# An antibody Fv against an Armatimonadota SHSP domain-containing protein

The binder covers a patch of strand edges, loops and a short helix, where exposed backbone lies among charged and hydrophobic side chains. The target is an SHSP domain-containing protein from unclassified Armatimonadota, possibly just one domain of it.

Target: MPAVEHVPPQCCLKWVAMMFRSYDDMLEEFEREMRRVSDDMLLQMFRVSGGAGDVWAPRVDVYETVDSVVVKVCVAGLEAENIELTISSDNKTLILRGVRGDRDEDRDSRIRYHQLEVYYGPFERIVSLPPEISFDRDKLTAAYRDGFLKVVLPKSRQLGTKKIEIDE

Starting Fv: VH: QVQLVQSGAEVKKPGSSVKVSCKASGGKYSYATISWVRQAPGQGLEWMGRINSLFGTINYAQKFQGRVTITADKSTSTAYMELSSLRSEDTAVYYCARIVNKLRNGPLYQVMDVWGQGTAVTVSS VL: DIQMTQSPSSLSASVGDRVTITCRASQSIGKHLSWYQQKPGKAPKLLIYAASSLESGVPSRFSGSGSGTDFTLTITSLQPEDFATYYCQQLHLNIATFGQGTKVEIK

All structures and outcomes here are computed, and none has been confirmed by experiment. Numbering runs sequentially along each chain rather than following an antibody scheme. Each candidate is built on the incumbent, the best design so far.

## The heavy-chain loops

The first candidate is heavy-chain Tyr29Leu/Gly106Leu. Tyr29 touches target Asn82 and Val99, while Gly106 pairs with the backbone of target Tyr144. The predicted affinity roughly equals the incumbent's, so neither substitution is kept. Leu29 has no steady contact, and Leu106 trades the backbone bond for packing on target Arg145. Heavy-chain Tyr31 takes over at target Val99, which may cushion the loss.

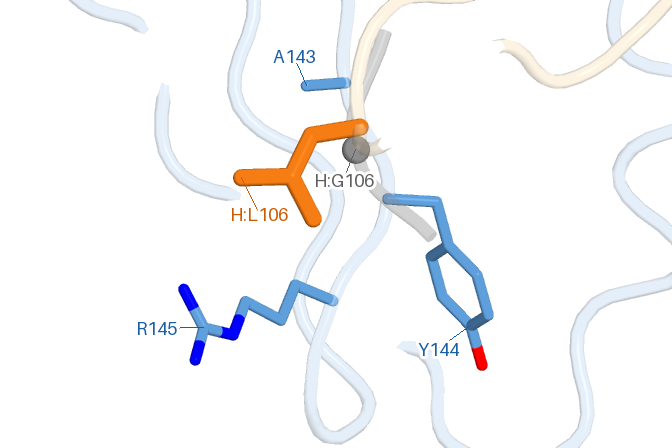
Heavy-chain Gly106Leu near target Ala143, Tyr144 and Arg145, with the old side chain gray, the new one orange and the target blue. Throughout, dashed lines are the polar contacts of just the one model drawn; the text goes by what most predictions agree on, which may be fewer bonds.

Heavy-chain Asn105Asp changes a residue whose backbone hydrogen-bonds to target Arg145. With it, the incumbent is predicted to be outperformed, and Asp105 is carried forward. The bond persists, and heavy-chain Tyr31 replaces Tyr29 against target Val99. A negative charge near the arginine plausibly helps, although no salt bridge appears.

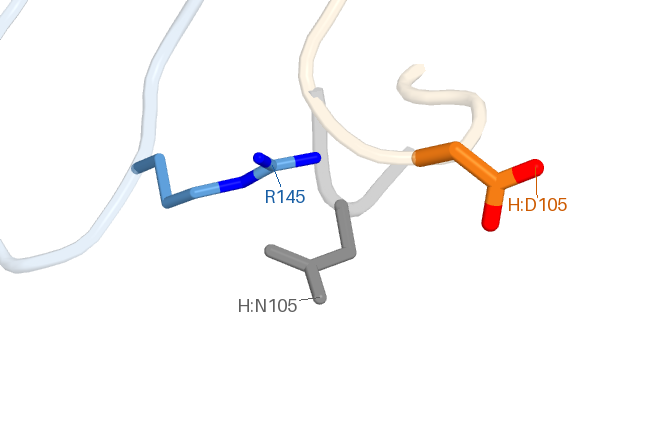
Heavy-chain Asn105Asp beside target Arg145.

In heavy-chain Asn52Gly/Leu54Phe, the original CDR-H2 residues hydrogen-bond to target Glu84 and rest on target Pro122, respectively. My guess from the modelling is that binding is about unchanged, so the incumbent stays. Gly52 loses the bond, Phe54 keeps the proline contact, and heavy-chain Phe55 reaches target Val55 and Glu124. Extra packing may offset the polar loss.

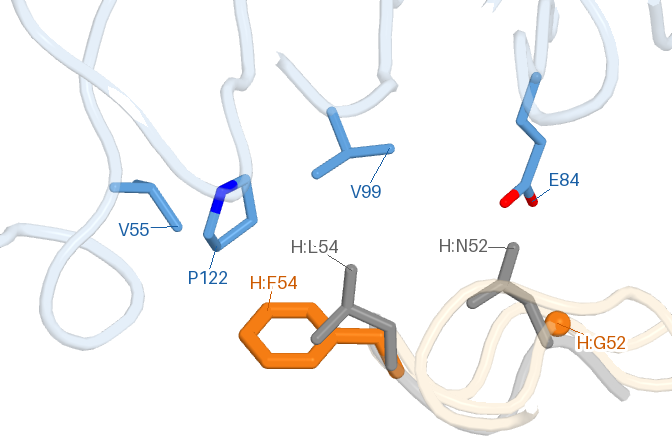
Heavy-chain Asn52Gly/Leu54Phe with target Val55, Glu84, Val99 and Pro122.

## The light chain's CDR-L3

Light-chain Leu93Lys replaces a side chain nestled against target Leu85 and Leu140. Its predicted affinity trails the incumbent's. Lys93 forms a salt bridge with target Asp138, but the leucine contacts vanish and the pose shifts. An exposed ion pair is probably poor compensation for hydrophobic packing.

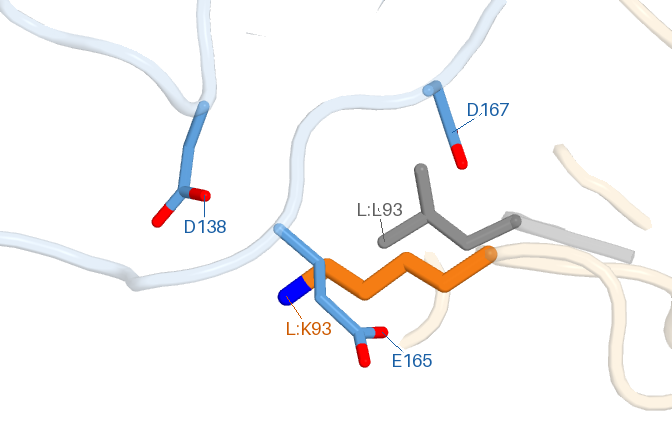
Light-chain Leu93Lys near target Asp138, Glu165 and Asp167, with the old binder laid onto the new pose.

Next door, light-chain His92Glu alters a residue that packs on target Leu140 and bonds to its backbone. The incumbent is expected to remain the better binder. Glu92 only grazes target Asp138 and Leu140, and light-chain Asn94 loses its bond to target Leu85. Repulsion from the aspartate is a likely cause.

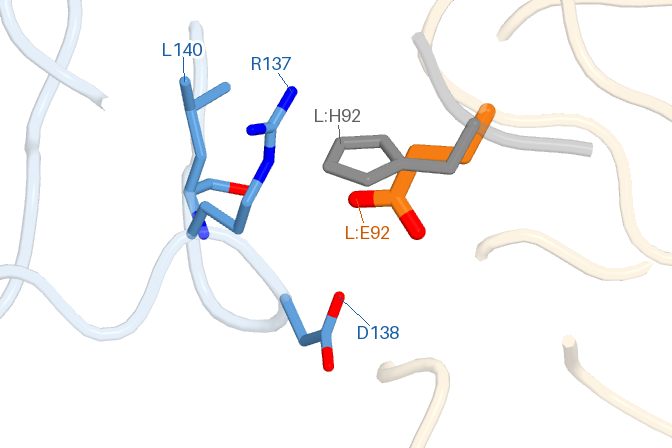
Light-chain His92Glu with target Arg137, Asp138 and Leu140.

## Around the target's short helix

Heavy-chain Val100Thr/Gln110Leu changes a valine lying against target Glu81 and a glutamine with no steady contact. I expect essentially unchanged binding, and the pair is dropped. Thr100 bonds to the backbone of target Glu81 while heavy-chain Asn101 loses a bond there, perhaps an even exchange. Leu110 stays off the target.

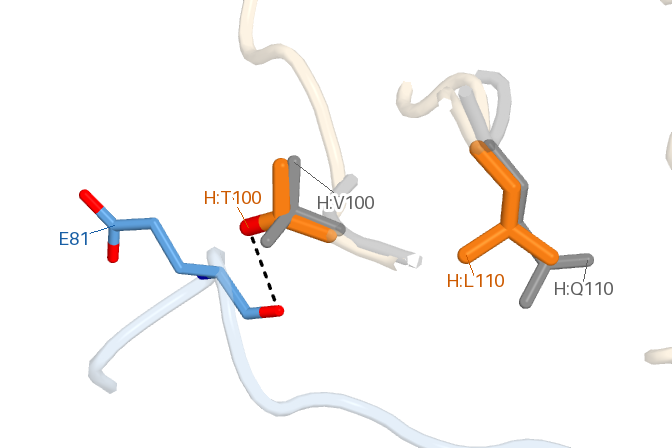
Heavy-chain Val100Thr/Gln110Leu with target Glu81.

Heavy-chain Asn101Asp replaces a residue that hydrogen-bonds to the backbone of target Ala80, Glu81 and Ile83. The computed affinity falls below the incumbent's. Asp101 keeps only part of that network and loses the bond to target Ala80. The likely reason is that an amide can donate hydrogen bonds to carbonyls, whereas a carboxylate cannot and also brings negative charge near target Glu81.

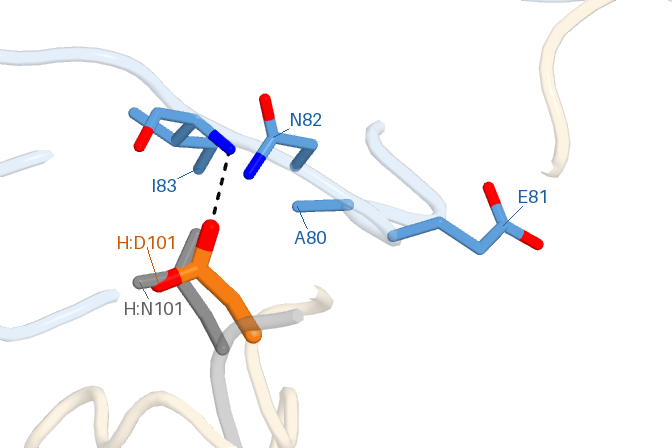
Heavy-chain Asn101Asp with target Ala80, Glu81, Asn82 and Ile83.

Heavy-chain Tyr31Phe removes the hydroxyl from a residue that bonds to target Glu79 and touches target Asn82 and Val99. The incumbent is predicted to be matched, and keeps its place. Phe31 has no steady contact, but heavy-chain Tyr29 returns to target Val99, suggesting these CDR-H1 positions can cover for each other.

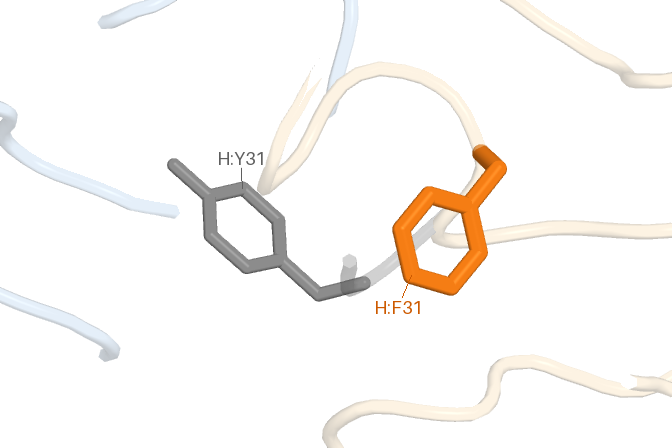
Heavy-chain Tyr31Phe, with the old binder laid onto the new pose and no target residue close enough to draw.

## CDR-H3 and its neighbors along the strand edges

In heavy-chain Leu103Gln/Leu108Met, Leu103 starts out just brushing target Tyr144. Leu108 lies along target Ala142, Ala143 and Tyr144, pairing with the Ala142 backbone. My reading of the prediction is that binding strengthens, and both substitutions are kept. Gln103 packs on target Ala143 and Tyr144 and bonds to the latter's backbone, while heavy-chain Gly106 lets go of it. Met108 adds contact with target Ile83. Either substitution could account for the gain.

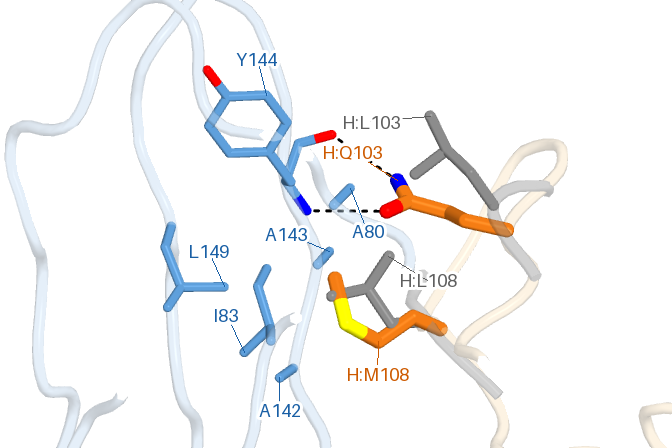
Heavy-chain Leu103Gln/Leu108Met with target Ala80, Ile83, Ala142, Ala143, Tyr144 and Leu149.

Heavy-chain Arg50Gly/Gly106Ala replaces an arginine salt-bridged to target Glu84 and a glycine that now only skims target Ala143. The pair's predicted affinity trails the incumbent's. The salt bridge disappears, along with the bond from heavy-chain Asn52 to the same glutamate, while Ala106 changes little. I suspect the missing arginine, though it is not tested alone.

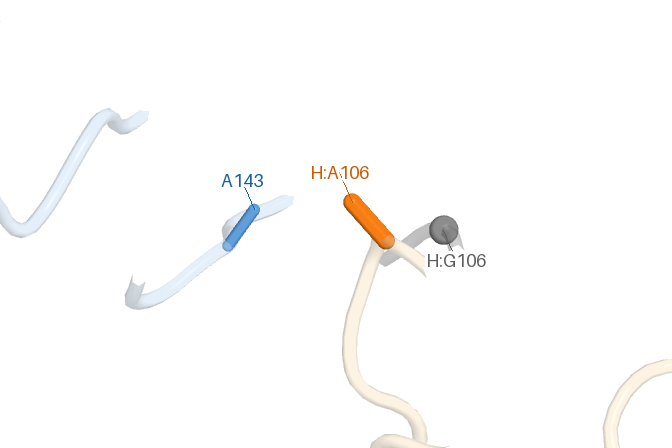
Heavy-chain Gly106Ala beside target Ala143.

The next candidate combines heavy-chain Pro107Lys with light-chain His92Arg. The proline rests on target Thr141, and the histidine engages target Asp138 and Leu140. Modelling leaves the incumbent the better binder. Lys107 still touches the threonine, and Arg92 gains a salt bridge to target Asp138 and further backbone bonding. However, packing on target Leu140 is lost, as is some CDR-H3 packing on target Ala143 and Tyr144. Those losses may outweigh the polar gains, but the blame cannot be assigned.

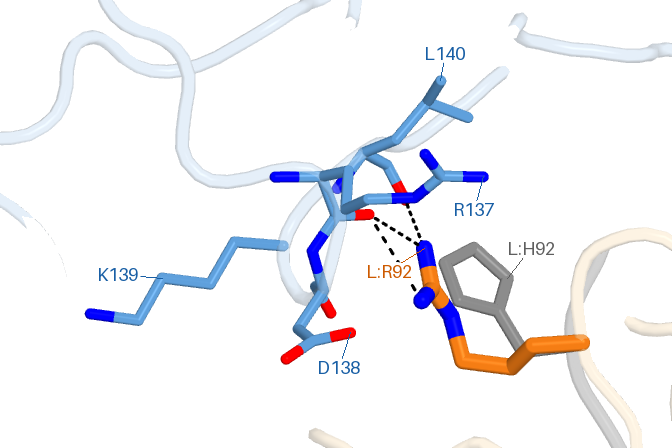
Light-chain His92Arg with target Arg137, Asp138, Lys139 and Leu140.

Heavy-chain Arg98His/Val100Lys changes two residues near target Glu81, which the arginine grazes and the valine packs against. I expect binding to stay about level, so the incumbent stands. His98 has no steady contact, and Lys100 adds a salt bridge to the glutamate. Competition from water may limit its value.

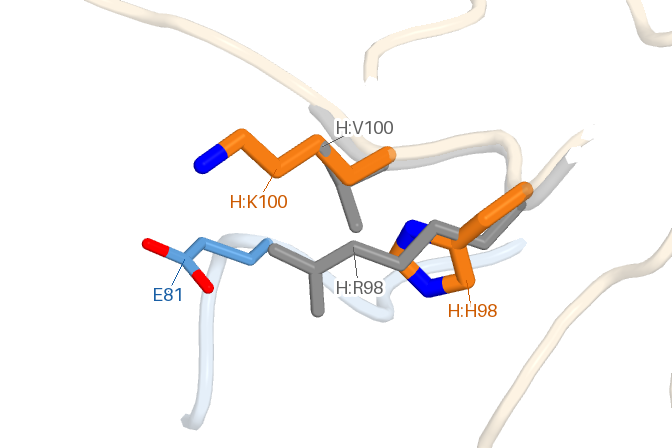
Heavy-chain Arg98His/Val100Lys with target Glu81.

Heavy-chain Arg98Ala with light-chain His92Val revisits the arginine near target Glu81 and the histidine at target Asp138 and Leu140. Predicted affinity about equals the incumbent's, and neither is kept. Ala98 is out of contact, while Val92 packs on target Asp138 without hydrogen bonding. Light-chain Leu93 also leaves target Leu140 and touches Arg137. The contacts do not explain this tolerance, but the histidine appears replaceable.

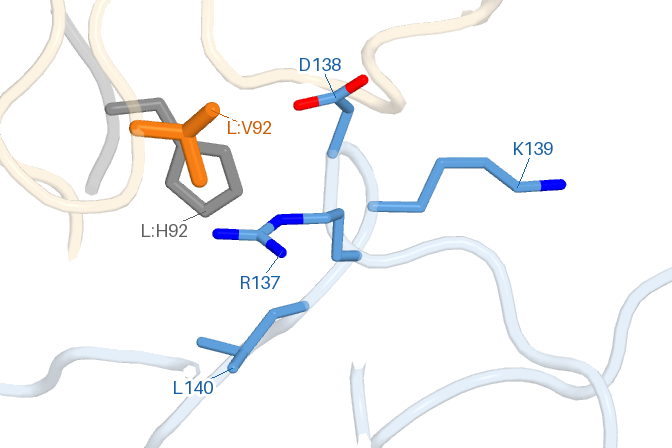
Light-chain His92Val with target Arg137, Asp138, Lys139 and Leu140.

Heavy-chain Pro107Tyr/Met108Leu changes the proline on target Thr141 and the methionine spanning target Ile83 and Ala142 to Tyr144. If it goes ahead, the incumbent is predicted to be outperformed, so both are adopted. Tyr107 covers target Thr141 and Ala143. The restored Leu108 holds target Ile83 and Ala142, and heavy-chain Gly106 regains its backbone bond to target Tyr144. The ring's broader coverage of the strand may help, though its effect is not isolated.

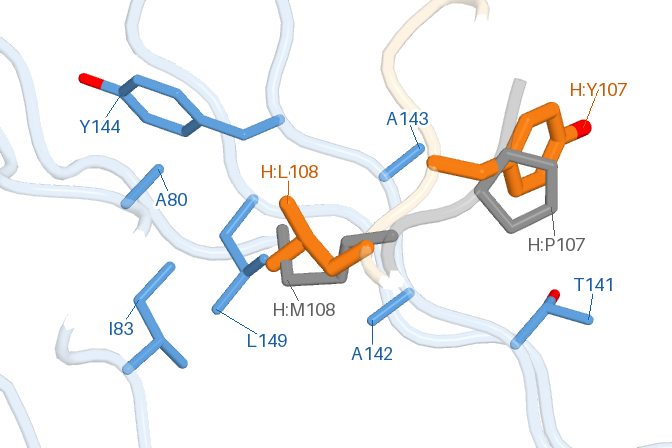
Heavy-chain Pro107Tyr/Met108Leu with target Ala80, Ile83, Thr141, Ala142, Ala143, Tyr144 and Leu149.

## The rim and center of the interface

Heavy-chain Ser30Leu with light-chain Ser28Phe enlarges two serines, the first lightly touching target Asn82 and the second target Asp138 and Lys139. My guess from the model is that binding hardly changes, so the serines stay. Leu30 finds no steady partner, and Phe28 leans on target Lys139, probably too exposed to add much.

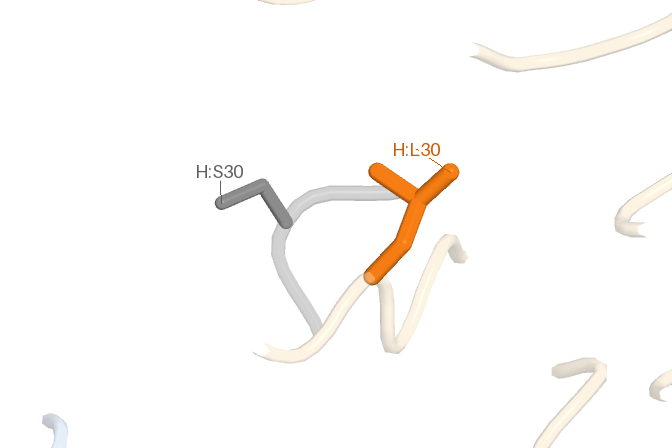
Heavy-chain Ser30Leu, with the old binder laid onto the new pose and no target residue close enough to draw.

Heavy-chain Thr33Asp/Leu108Gly replaces a threonine at the fringe of target Glu84 and the leucine seated on target Ile83 and Ala142. Predicted affinity falls far below the incumbent's. The complex can no longer be placed reliably, so no new contacts can be read. Removing a hydrophobic anchor and putting an acid near the glutamate could both contribute.

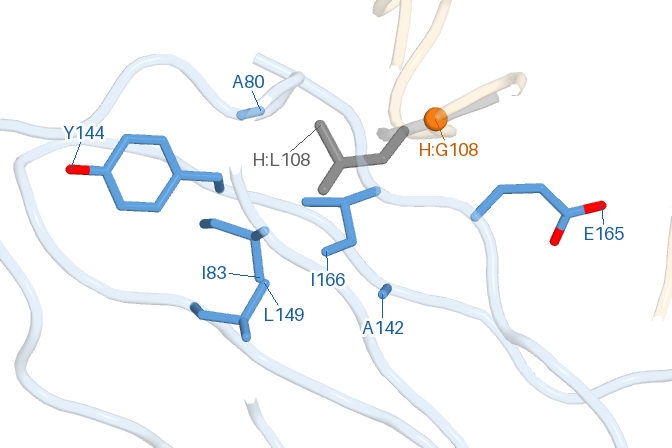
Heavy-chain Leu108Gly with target Ala80, Ile83, Ala142, Tyr144, Leu149, Glu165 and Ile166.

## The whole interface

The best design carries heavy-chain Leu103Gln/Asn105Asp/Pro107Tyr. It has a confidently modelled interface and is predicted to bind far better than the start.

Final Fv: VH: QVQLVQSGAEVKKPGSSVKVSCKASGGKYSYATISWVRQAPGQGLEWMGRINSLFGTINYAQKFQGRVTITADKSTSTAYMELSSLRSEDTAVYYCARIVNKQRDGYLYQVMDVWGQGTAVTVSS VL: DIQMTQSPSSLSASVGDRVTITCRASQSIGKHLSWYQQKPGKAPKLLIYAASSLESGVPSRFSGSGSGTDFTLTITSLQPEDFATYYCQQLHLNIATFGQGTKVEIK

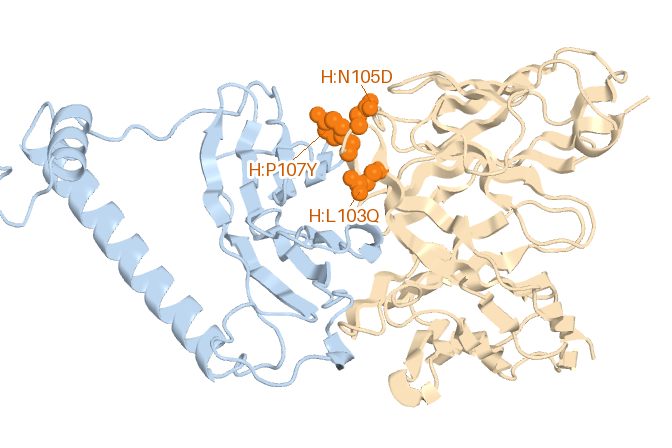
The whole final complex, with the target pale blue, the binder pale orange and side chains that differ from the start as orange spheres.

The predictions favor a CDR-H3 that follows the target's strand from Thr141 to Arg145. On the heavy chain, that means Asp105 near the arginine, leucine or methionine at 108 against target Ile83, and probably tyrosine at 107. Gln103 arrives in an improved pair, but its own contribution is uncertain.

Elsewhere they favor an amide at heavy-chain 101 for the helix backbone, probably arginine at heavy-chain 50 for target Glu84, and hydrophobic leucine at light-chain 93. Heavy-chain Phe55 packs around target Pro122 but is never varied. CDR-H1 and heavy-chain positions 98 and 100 look tolerant.

The models argue against acids at heavy-chain 101 or light-chain 92, against giving up hydrophobic packing for a salt bridge, and, less certainly, against stripping the side chain from heavy-chain 108.